# Reading a minibinder's interface with AllR

Our starting design is a 93-residue helical minibinder, set against the bacterial transcriptional repressor AllR.

Target: MKAPVQGTQSFSRTIHLLDLISQAKAPPSLPELKEISGLTRPTLYRLLASLEAEGLIEQRSDQRYQLGVRLVSLARKALAENDIRSLAKDALLHLRNQTGETVHLAVPSRDELIYIDKIECEETVRMASTIGTRVPMHSSGVGKAYLGAMKPEEAEAFIQQLDMAKITSFTNTDRTVLSAVIHKVREAGYVFDDQENEEGIVCYGAAILDETGKPAAAISVSIPLYRHTKPEEHYVKPLLACIANISQRLGYRPS

Starting design: DEEILRLYPAVVEGVLAVAPRVYPDDRAAFATVERLLNRALVAYRKYERARANGEDGSEHRRRFIRLTRRASRDFAALLRSMRRNARRRGEPN

Here is the predicted structure of the unmutated complex.
Amino acid sequence: MKAPVQGTQSFSRTIHLLDLISQAKAPPSLPELKEISGLTRPTLYRLLASLEAEGLIEQRSDQRYQLGVRLVSLARKALAENDIRSLAKDALLHLRNQTGETVHLAVPSRDELIYIDKIECEETVRMASTIGTRVPMHSSGVGKAYLGAMKPEEAEAFIQQLDMAKITSFTNTDRTVLSAVIHKVREAGYVFDDQENEEGIVCYGAAILDETGKPAAAISVSIPLYRHTKPEEHYVKPLLACIANISQRLGYRPS
Amino acid sequence: DEEILRLYPAVVEGVLAVAPRVYPDDRAAFATVERLLNRALVAYRKYERARANGEDGSEHRRRFIRLTRRASRDFAALLRSMRRNARRRGEPN
Repeated sequence: MKAPVQGTQSFSRTIHLLDLISQAKAPPSLPELKEISGLTRPTLYRLLASLEAEGLIEQRSDQRYQLGVRLVSLARKALAENDIRSLAKDALLHLRNQTGETVHLAVPSRDELIYIDKIECEETVRMASTIGTRVPMHSSGVGKAYLGAMKPEEAEAFIQQLDMAKITSFTNTDRTVLSAVIHKVREAGYVFDDQENEEGIVCYGAAILDETGKPAAAISVSIPLYRHTKPEEHYVKPLLACIANISQRLGYRPS
Repeated sequence: DEEILRLYPAVVEGVLAVAPRVYPDDRAAFATVERLLNRALVAYRKYERARANGEDGSEHRRRFIRLTRRASRDFAALLRSMRRNARRRGEPN
């Protein structure tokens, strides 16, 4: 968990504005940005001008704002330096084919995880997740799986500092309960997440281990509740095989 | 109320059976039925949780019933639309 950096509130607001543009379903207009940001018009103009000057956003011919091409450059470099996405791709596709459901790959980023790959199942009822979405550690299948793969003392220290926000009516917000869940996840090698991160979605999650036995990433199989009709083994066996395959490729050797 | 508990899984079974055969023309109607079933089951799980906690779950139970009936009605309409569209395409019924 990071502390606020003093003297950078203007920068933080600028990054937040970039996040708002990124999260909009369609490129937002200036009035829409003013409404959702809560900023005064002069402040909003200044921050948008700064982002545009840096190539982080672009104003369209219809006067709406979209993400700028400089972000593609930065993202490409960041993704190229993260070998695990490329290395895992075939195994993730196989897992999606075996389970019939959406598969996500997440990596740690500060006190959360971030999705860096998604293999979708169908176009009907599915998760609204996208690559780049941040996912809480305490409520998500990937987060709880990641915590379960950490050394117990490190996981406990991490849990004590988490923002235990209530995401859905099903979210566990009790740290002691989370610690108990993580203990069980450590023994089982996977977690079942019952709608704690998204109502109507259940997940099976498991962590990928690096050569030192530390968690490098986590994978989930996400199922709409009404479709969750098959035995647990249908999802868990392929998930664990997928994790074992990727971990071995990272150099993990179970002893 | 026991009728609804039998109706829900019957609609789910039907939805899963036709899913591979849904053409683009019917996809929006199919997605609506799926969302109703998913929301209904969420409501049912909230009802179960409330009962387990000794709380009043009656609003959740009523919501489950309403959504299930809507899903059943909309699924029946979807099947009729799919049959009409299959005939227009000359496919076996």

Residues numbered above 100 are the target's; lower numbers are the binder's unless stated. Helix 2 lies along the target's loops. At one end, Glu34 hydrogen-bonds to Thr124, Tyr226 and the Val125 backbone, and forms a salt bridge with Arg227. Asn38 sits midway, while Arg45, Lys46 and Arg49 meet Phe170. From helix 1, Val12 touches Tyr226 and Leu16 touches Arg227.

All structures here, and all verdicts on binding, are computed rather than measured. Each design is compared with the baseline, the best design so far.

## Helix 2 along the target's loops

Problem: Arg27, early in helix 2, has no steady target contact. Is Arg27 to His predicted to retain, exceed or fall short of the baseline's binding?

Solution: It falls far short, with no reliable placement on the target. The contacts do not explain why.

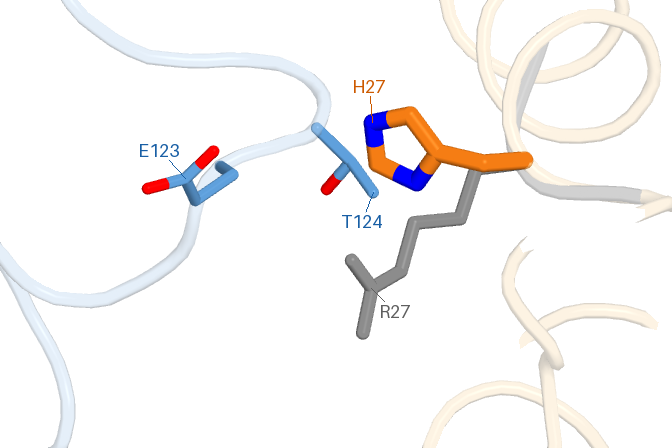
Arg27 to His, overlaid on the baseline pose near Glu123 and Thr124, with the old side chain gray, the new orange and target residues blue. Throughout, dashed lines are the polar contacts of just the one model drawn; the description keeps to bonds found in a majority of the models.

Problem: Leu37 rests on Tyr226; Arg49 touches Phe170 and hydrogen-bonds to the Ser169 backbone. Predict how Leu37 to Asn with Arg49 to Met affects complex formation.

Solution: The predicted effect is negligible, so the baseline stays. Both replacements keep their aromatic neighbours, and Leu41 also reaches Tyr226. Preserved packing may offset the lost hydrogen bond.

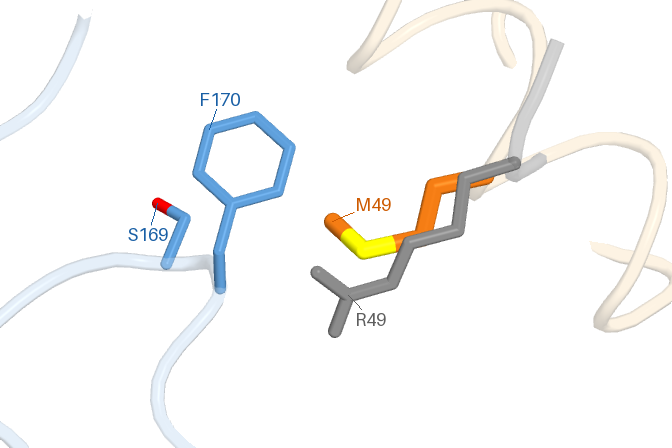
Arg49 to Met beside Ser169 and Phe170.

Problem: Now take Leu37 to Phe, against Tyr226, with Val42 to Leu, against Glu199. Is the predicted binder stronger or weaker?

Solution: Much weaker, with no convincing docked arrangement. Both side chains grow, so crowding is plausible at either site.

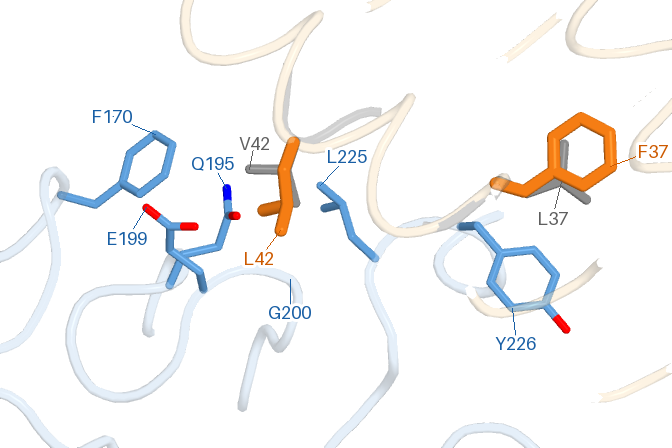
Leu37 to Phe and Val42 to Leu, overlaid on the baseline pose near Tyr226 and Glu199.

Problem: Phe30 touches Thr124. Asn38 lies against Tyr226 and hydrogen-bonds to the backbones of Gly200, Leu225 and Tyr226. Do Phe30 to Asn and Asn38 to Ile retain the predicted binding?

Solution: They fall far short, leaving the pose uncertain. Isoleucine cannot replace an amide's hydrogen bonds, a likely cost, though Phe30 changes too.

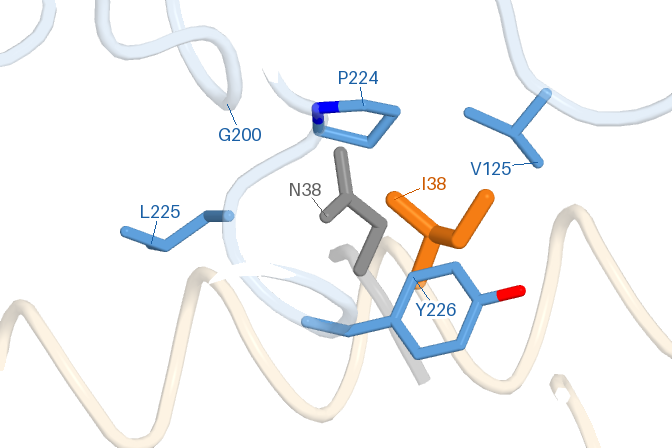
Asn38 to Ile, overlaid on the baseline pose near Gly200, Leu225 and Tyr226.

## The Phe170 patch

Problem: Arg45 and Lys46 both touch Phe170 and form salt bridges, with Asp194 and Glu199 respectively; Arg45 also meets Leu225. What do Arg45 to Ser and Lys46 to Leu do to complex formation?

Solution: They are predicted to favour it, and this becomes the baseline. Both still touch Phe170, and Ser45 hydrogen-bonds to Gln195, although both salt bridges and Phe30's packing are lost. Leucine may suit the aromatic ring better than lysine, but neither change is tested alone.

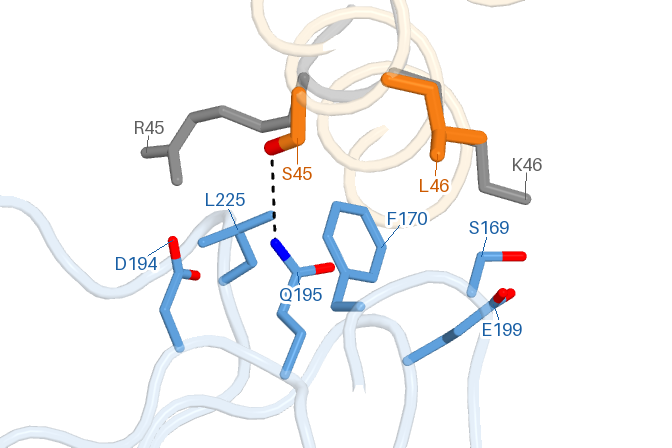
Arg45 to Ser and Lys46 to Leu near Phe170, Asp194, Gln195 and Glu199.

Problem: Ser45 now contacts Phe170 and Gln195. Does Ser45 to Lys make a stronger or a weaker predicted binder?

Solution: A stronger one, and we carry it forward. Lys45 gives up the hydrogen bond but spans Phe170 and Leu225. Its long chain probably supplies packing while its charged tip can stay solvated.

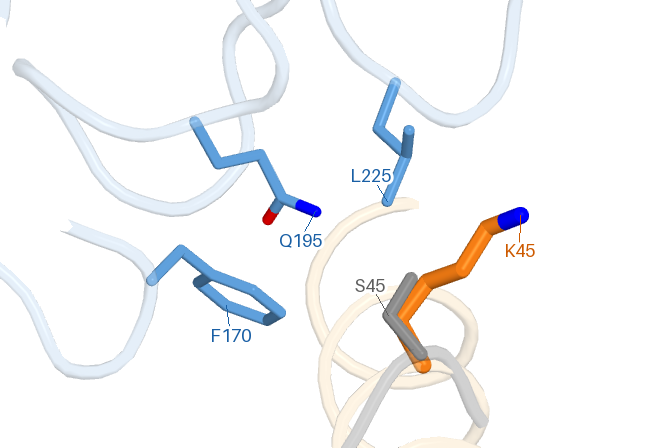
Ser45 to Lys among Phe170, Gln195 and Leu225.

Problem: Val12 touches Tyr226, and Lys45 lies across Phe170 and Leu225. With Val12 to Ile and Lys45 to Val, how does predicted binding compare with the baseline's?

Solution: It falls far short, and the binder sits differently, with Ile12 on the target's Tyr45 and Val45 on the target's Ala53. Losing lysine's reach and polar tip may undermine the original pose, though Ile12 could contribute.

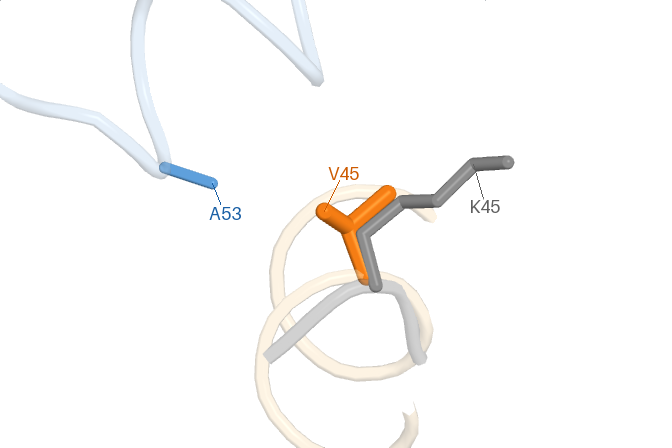
Lys45 to Val near the target's Ala53, with the old binder overlaid on the new pose.

Problem: Val42 contacts Phe170 and Glu199, and Leu46 contacts Phe170. Predict the effect of Val42 to Ala with Leu46 to Glu.

Solution: Complex formation is predicted to be strongly disfavoured, and no dependable pose emerges. The pair likely strips hydrophobic cover from Phe170 while bringing negative charge near Glu199.

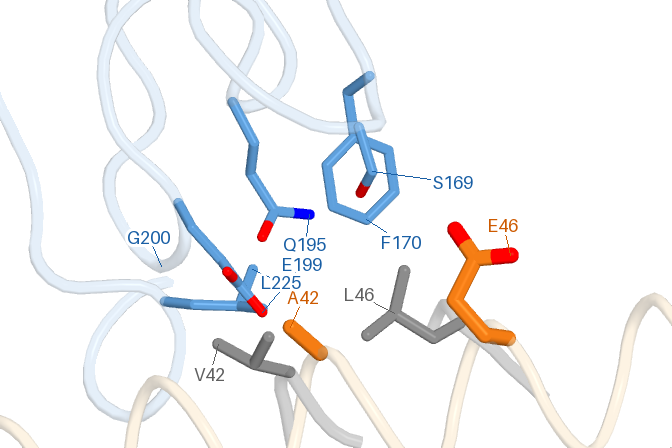
Val42 to Ala and Leu46 to Glu, overlaid on the baseline pose near Phe170 and Glu199.

## The margins near Tyr226 and Thr124

Problem: Tyr8 in helix 1 grazes Tyr226; Ile65 in helix 3 has no steady target contact. Do Tyr8 to His and Ile65 to Val strengthen or weaken predicted binding?

Solution: They weaken it. Neither new residue holds a target contact, though Leu41 gains Tyr226 and Glu34 no longer sits close to the like-charged Glu123. These shifts do not explain the loss; the binder's own packing may suffer.

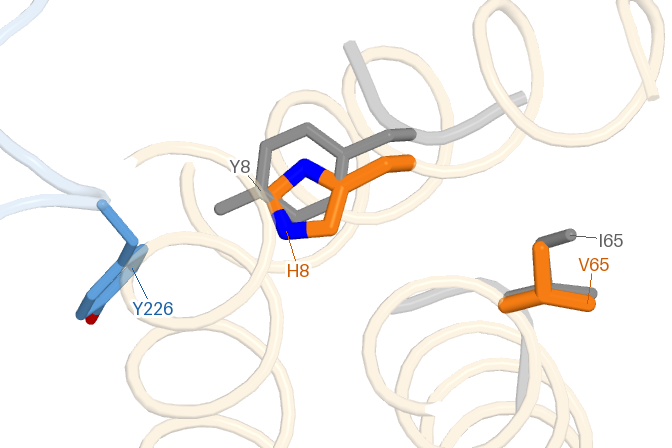
Tyr8 to His and Ile65 to Val, shown with Tyr226.

Problem: Tyr8 only brushes Tyr226, as Phe30 does Thr124. Do Tyr8 to Trp and Phe30 to Asn retain, exceed or fall short of the baseline's predicted binding?

Solution: They fall short. Trp8 finds no steady partner, and Asn30 still brushes Thr124. Leu16 and Leu41 gain Tyr226, but Leu37 loses it and Glu34 loses its Arg227 salt bridge, which may outweigh the gains.

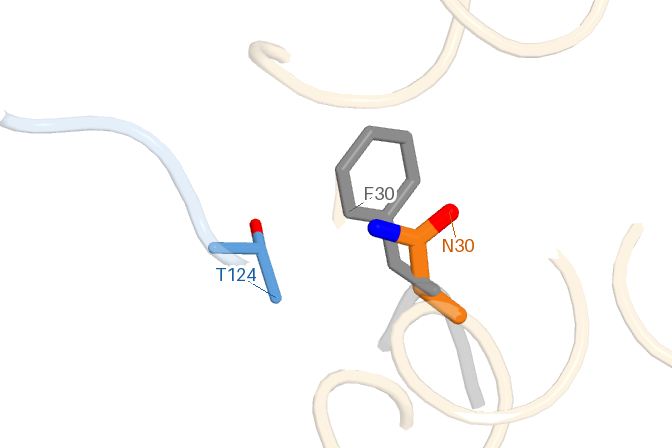
Phe30 to Asn beside Thr124.

## The contact face of helix 2

Problem: Leu37 touches Tyr226, and Arg49 lies against Ser169, bonding to its backbone. What do Leu37 to Glu and Arg49 to Glu mean for complex formation?

Solution: It is predicted to be heavily disfavoured, with no settled pose. Uncharged replacements were tolerated at both positions, so negative charge is a reasonable suspect.

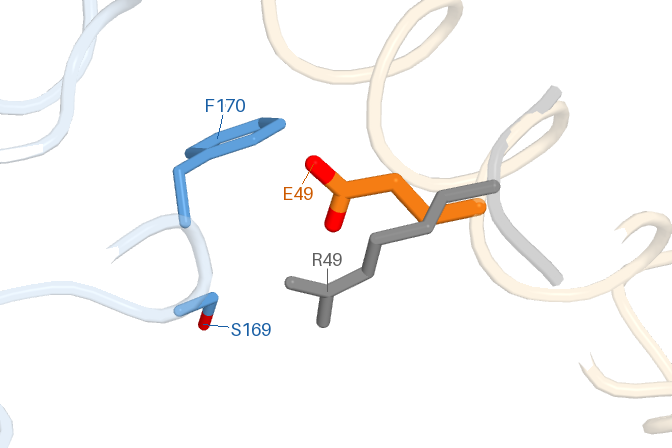
Arg49 to Glu, overlaid on the baseline pose near Ser169 and Phe170.

Problem: Glu34 bonds with Thr124, Val125, Tyr226 and Arg227, close to Glu123; Val42 touches Phe170 and Glu199. Do Glu34 to Met and Val42 to Arg give a stronger or weaker predicted binder?

Solution: A far weaker one, which cannot be placed with confidence. Methionine cannot sustain the carboxylate's polar network, and arginine may be too large; either could be responsible.

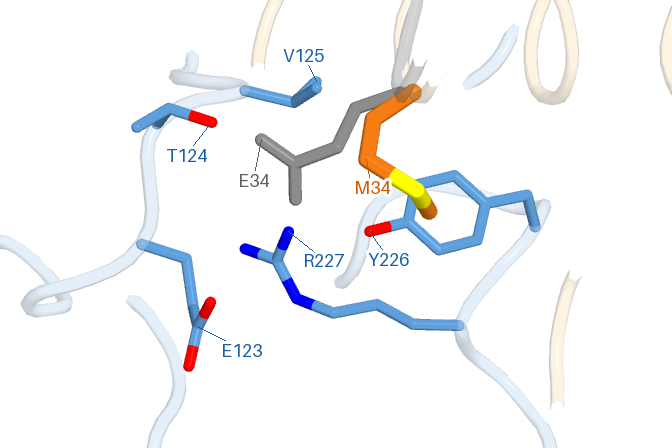
Glu34 to Met, overlaid on the baseline pose near Thr124, Val125, Tyr226 and Arg227.

Problem: Lys45 packs against Phe170 and Leu225. Does Lys45 to Leu, alone, retain the baseline's predicted binding?

Solution: It falls far short, and the pose becomes unreliable. Arginine, serine and lysine all allow docking here, whereas the valine and leucine designs lose it. With Asp194 and Gln195 nearby, this position seems to need a polar group.

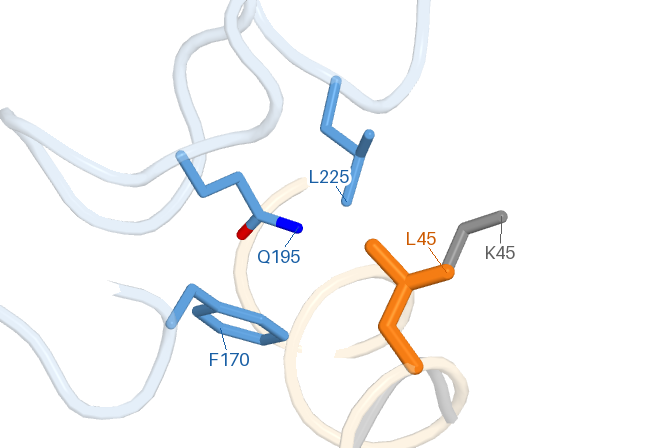
Lys45 to Leu, overlaid on the baseline pose near Phe170, Gln195 and Leu225.

## Tyr226 and the Glu123–Val125 stretch

Problem: In helix 1, Val12 rests on Tyr226 and Ala19 skims Glu123. Predict the outcome of Val12 to Thr with Ala19 to Gly.

Solution: Complex formation is predicted to be about unaffected, and the baseline stands. Thr12 only grazes Tyr226 and Gly19 has no steady contact, suggesting that the original contacts contribute modestly.

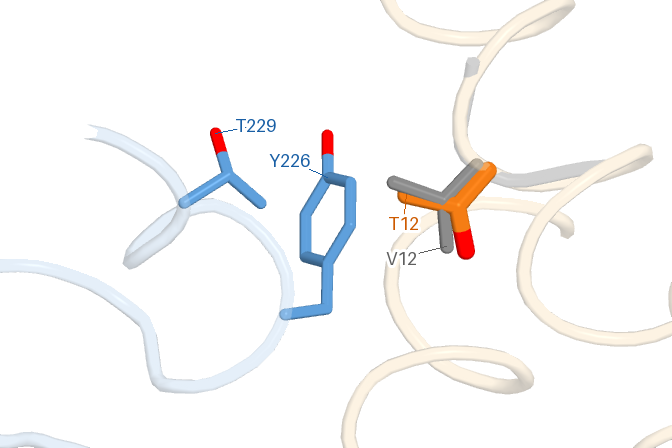
Val12 to Thr near Tyr226 and Thr229.

Problem: Tyr23, in a loop, has no steady target contact; Leu41 in helix 2 touches Leu225. Do Tyr23 to Lys and Leu41 to Ala make a stronger or weaker predicted binder?

Solution: A stronger one, which becomes the baseline. Ala41 touches both Leu225 and Tyr226, and Leu16 gains Tyr226. The smaller side chain may let the helices settle closer, though Lys23, still without a steady partner, could help indirectly.

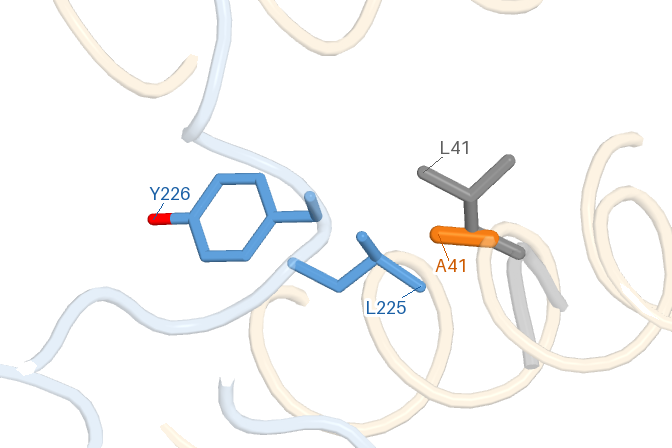
Leu41 to Ala against Leu225 and Tyr226.

Problem: Leu16 touches Tyr226 and Arg227; Glu34 bonds with Val125, Tyr226 and Arg227. Where do Leu16 to Trp and Glu34 to Ile leave predicted binding relative to the baseline?

Solution: Far short of it. Trp16 keeps only Arg227. Ile34 packs against Val125 and Tyr226 but loses the hydrogen bonds and salt bridge. As with methionine, packing seems a poor substitute for the carboxylate, although both designs carry a second change.

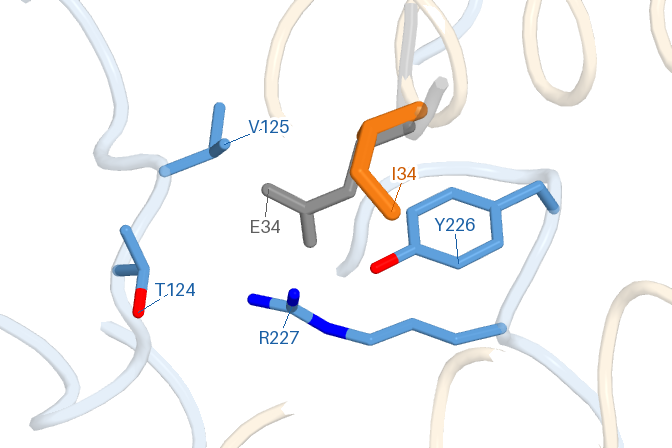
Glu34 to Ile among Thr124, Val125, Tyr226 and Arg227.

Problem: Arg27 still has no steady target contact. What does Arg27 to Tyr do to complex formation?

Solution: It is predicted to leave it about unchanged, so the baseline stays. Tyr27 reaches Thr124 while Leu16 loses Tyr226, perhaps an even trade. Arginine is evidently not required, and histidine's earlier result remains unexplained.

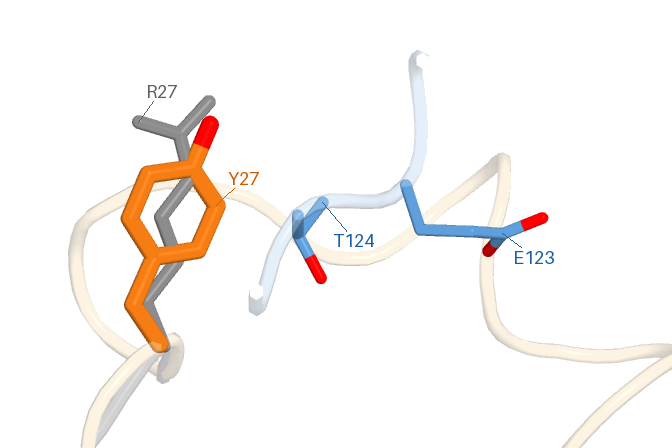
Arg27 to Tyr near Glu123 and Thr124.

## The whole interface

The best design carries Tyr23 to Lys, Leu41 to Ala, Arg45 to Lys and Lys46 to Leu. It is predicted to bind far better than the start, with a confidently modelled interface.

Final design: DEEILRLYPAVVEGVLAVAPRVKPDDRAAFATVERLLNRAAVAYKLYERARANGEDGSEHRRRFIRLTRRASRDFAALLRSMRRNARRRGEPN

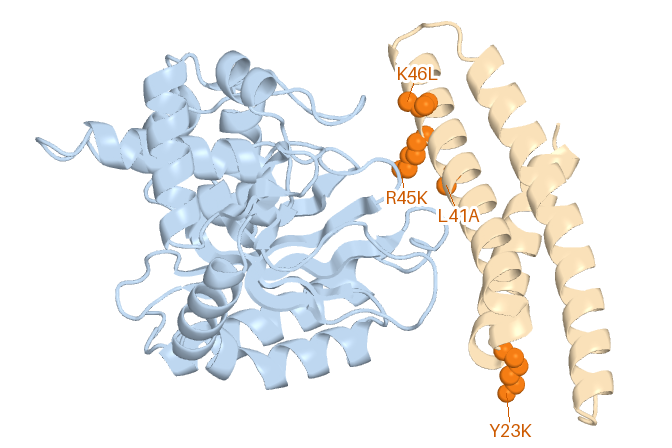
The final complex, target pale blue and binder pale orange, with side chains that differ from the start as orange spheres.

What does this target want? The predictions favour a helix with two polar anchors: a carboxylate at 34, linking Val125, Tyr226 and Arg227, and an amide at 38, bonding to the target's backbone. Around Tyr226 they favour modest side chains, Val12, Val15, Leu16 and Leu37, with a small alanine at 41. Around Phe170 they favour Val42, Leu46 and a long, polar-tipped lysine at 45, with Arg49 reaching the Ser169 backbone.

They count most clearly against leucine at 45 and histidine at 27. On the less certain evidence of paired changes, they also discourage hydrophobic replacements at 34 or 38, glutamate at 37, 46 or 49, extra bulk at 16 or 37, resizing Val42 and replacing Tyr8.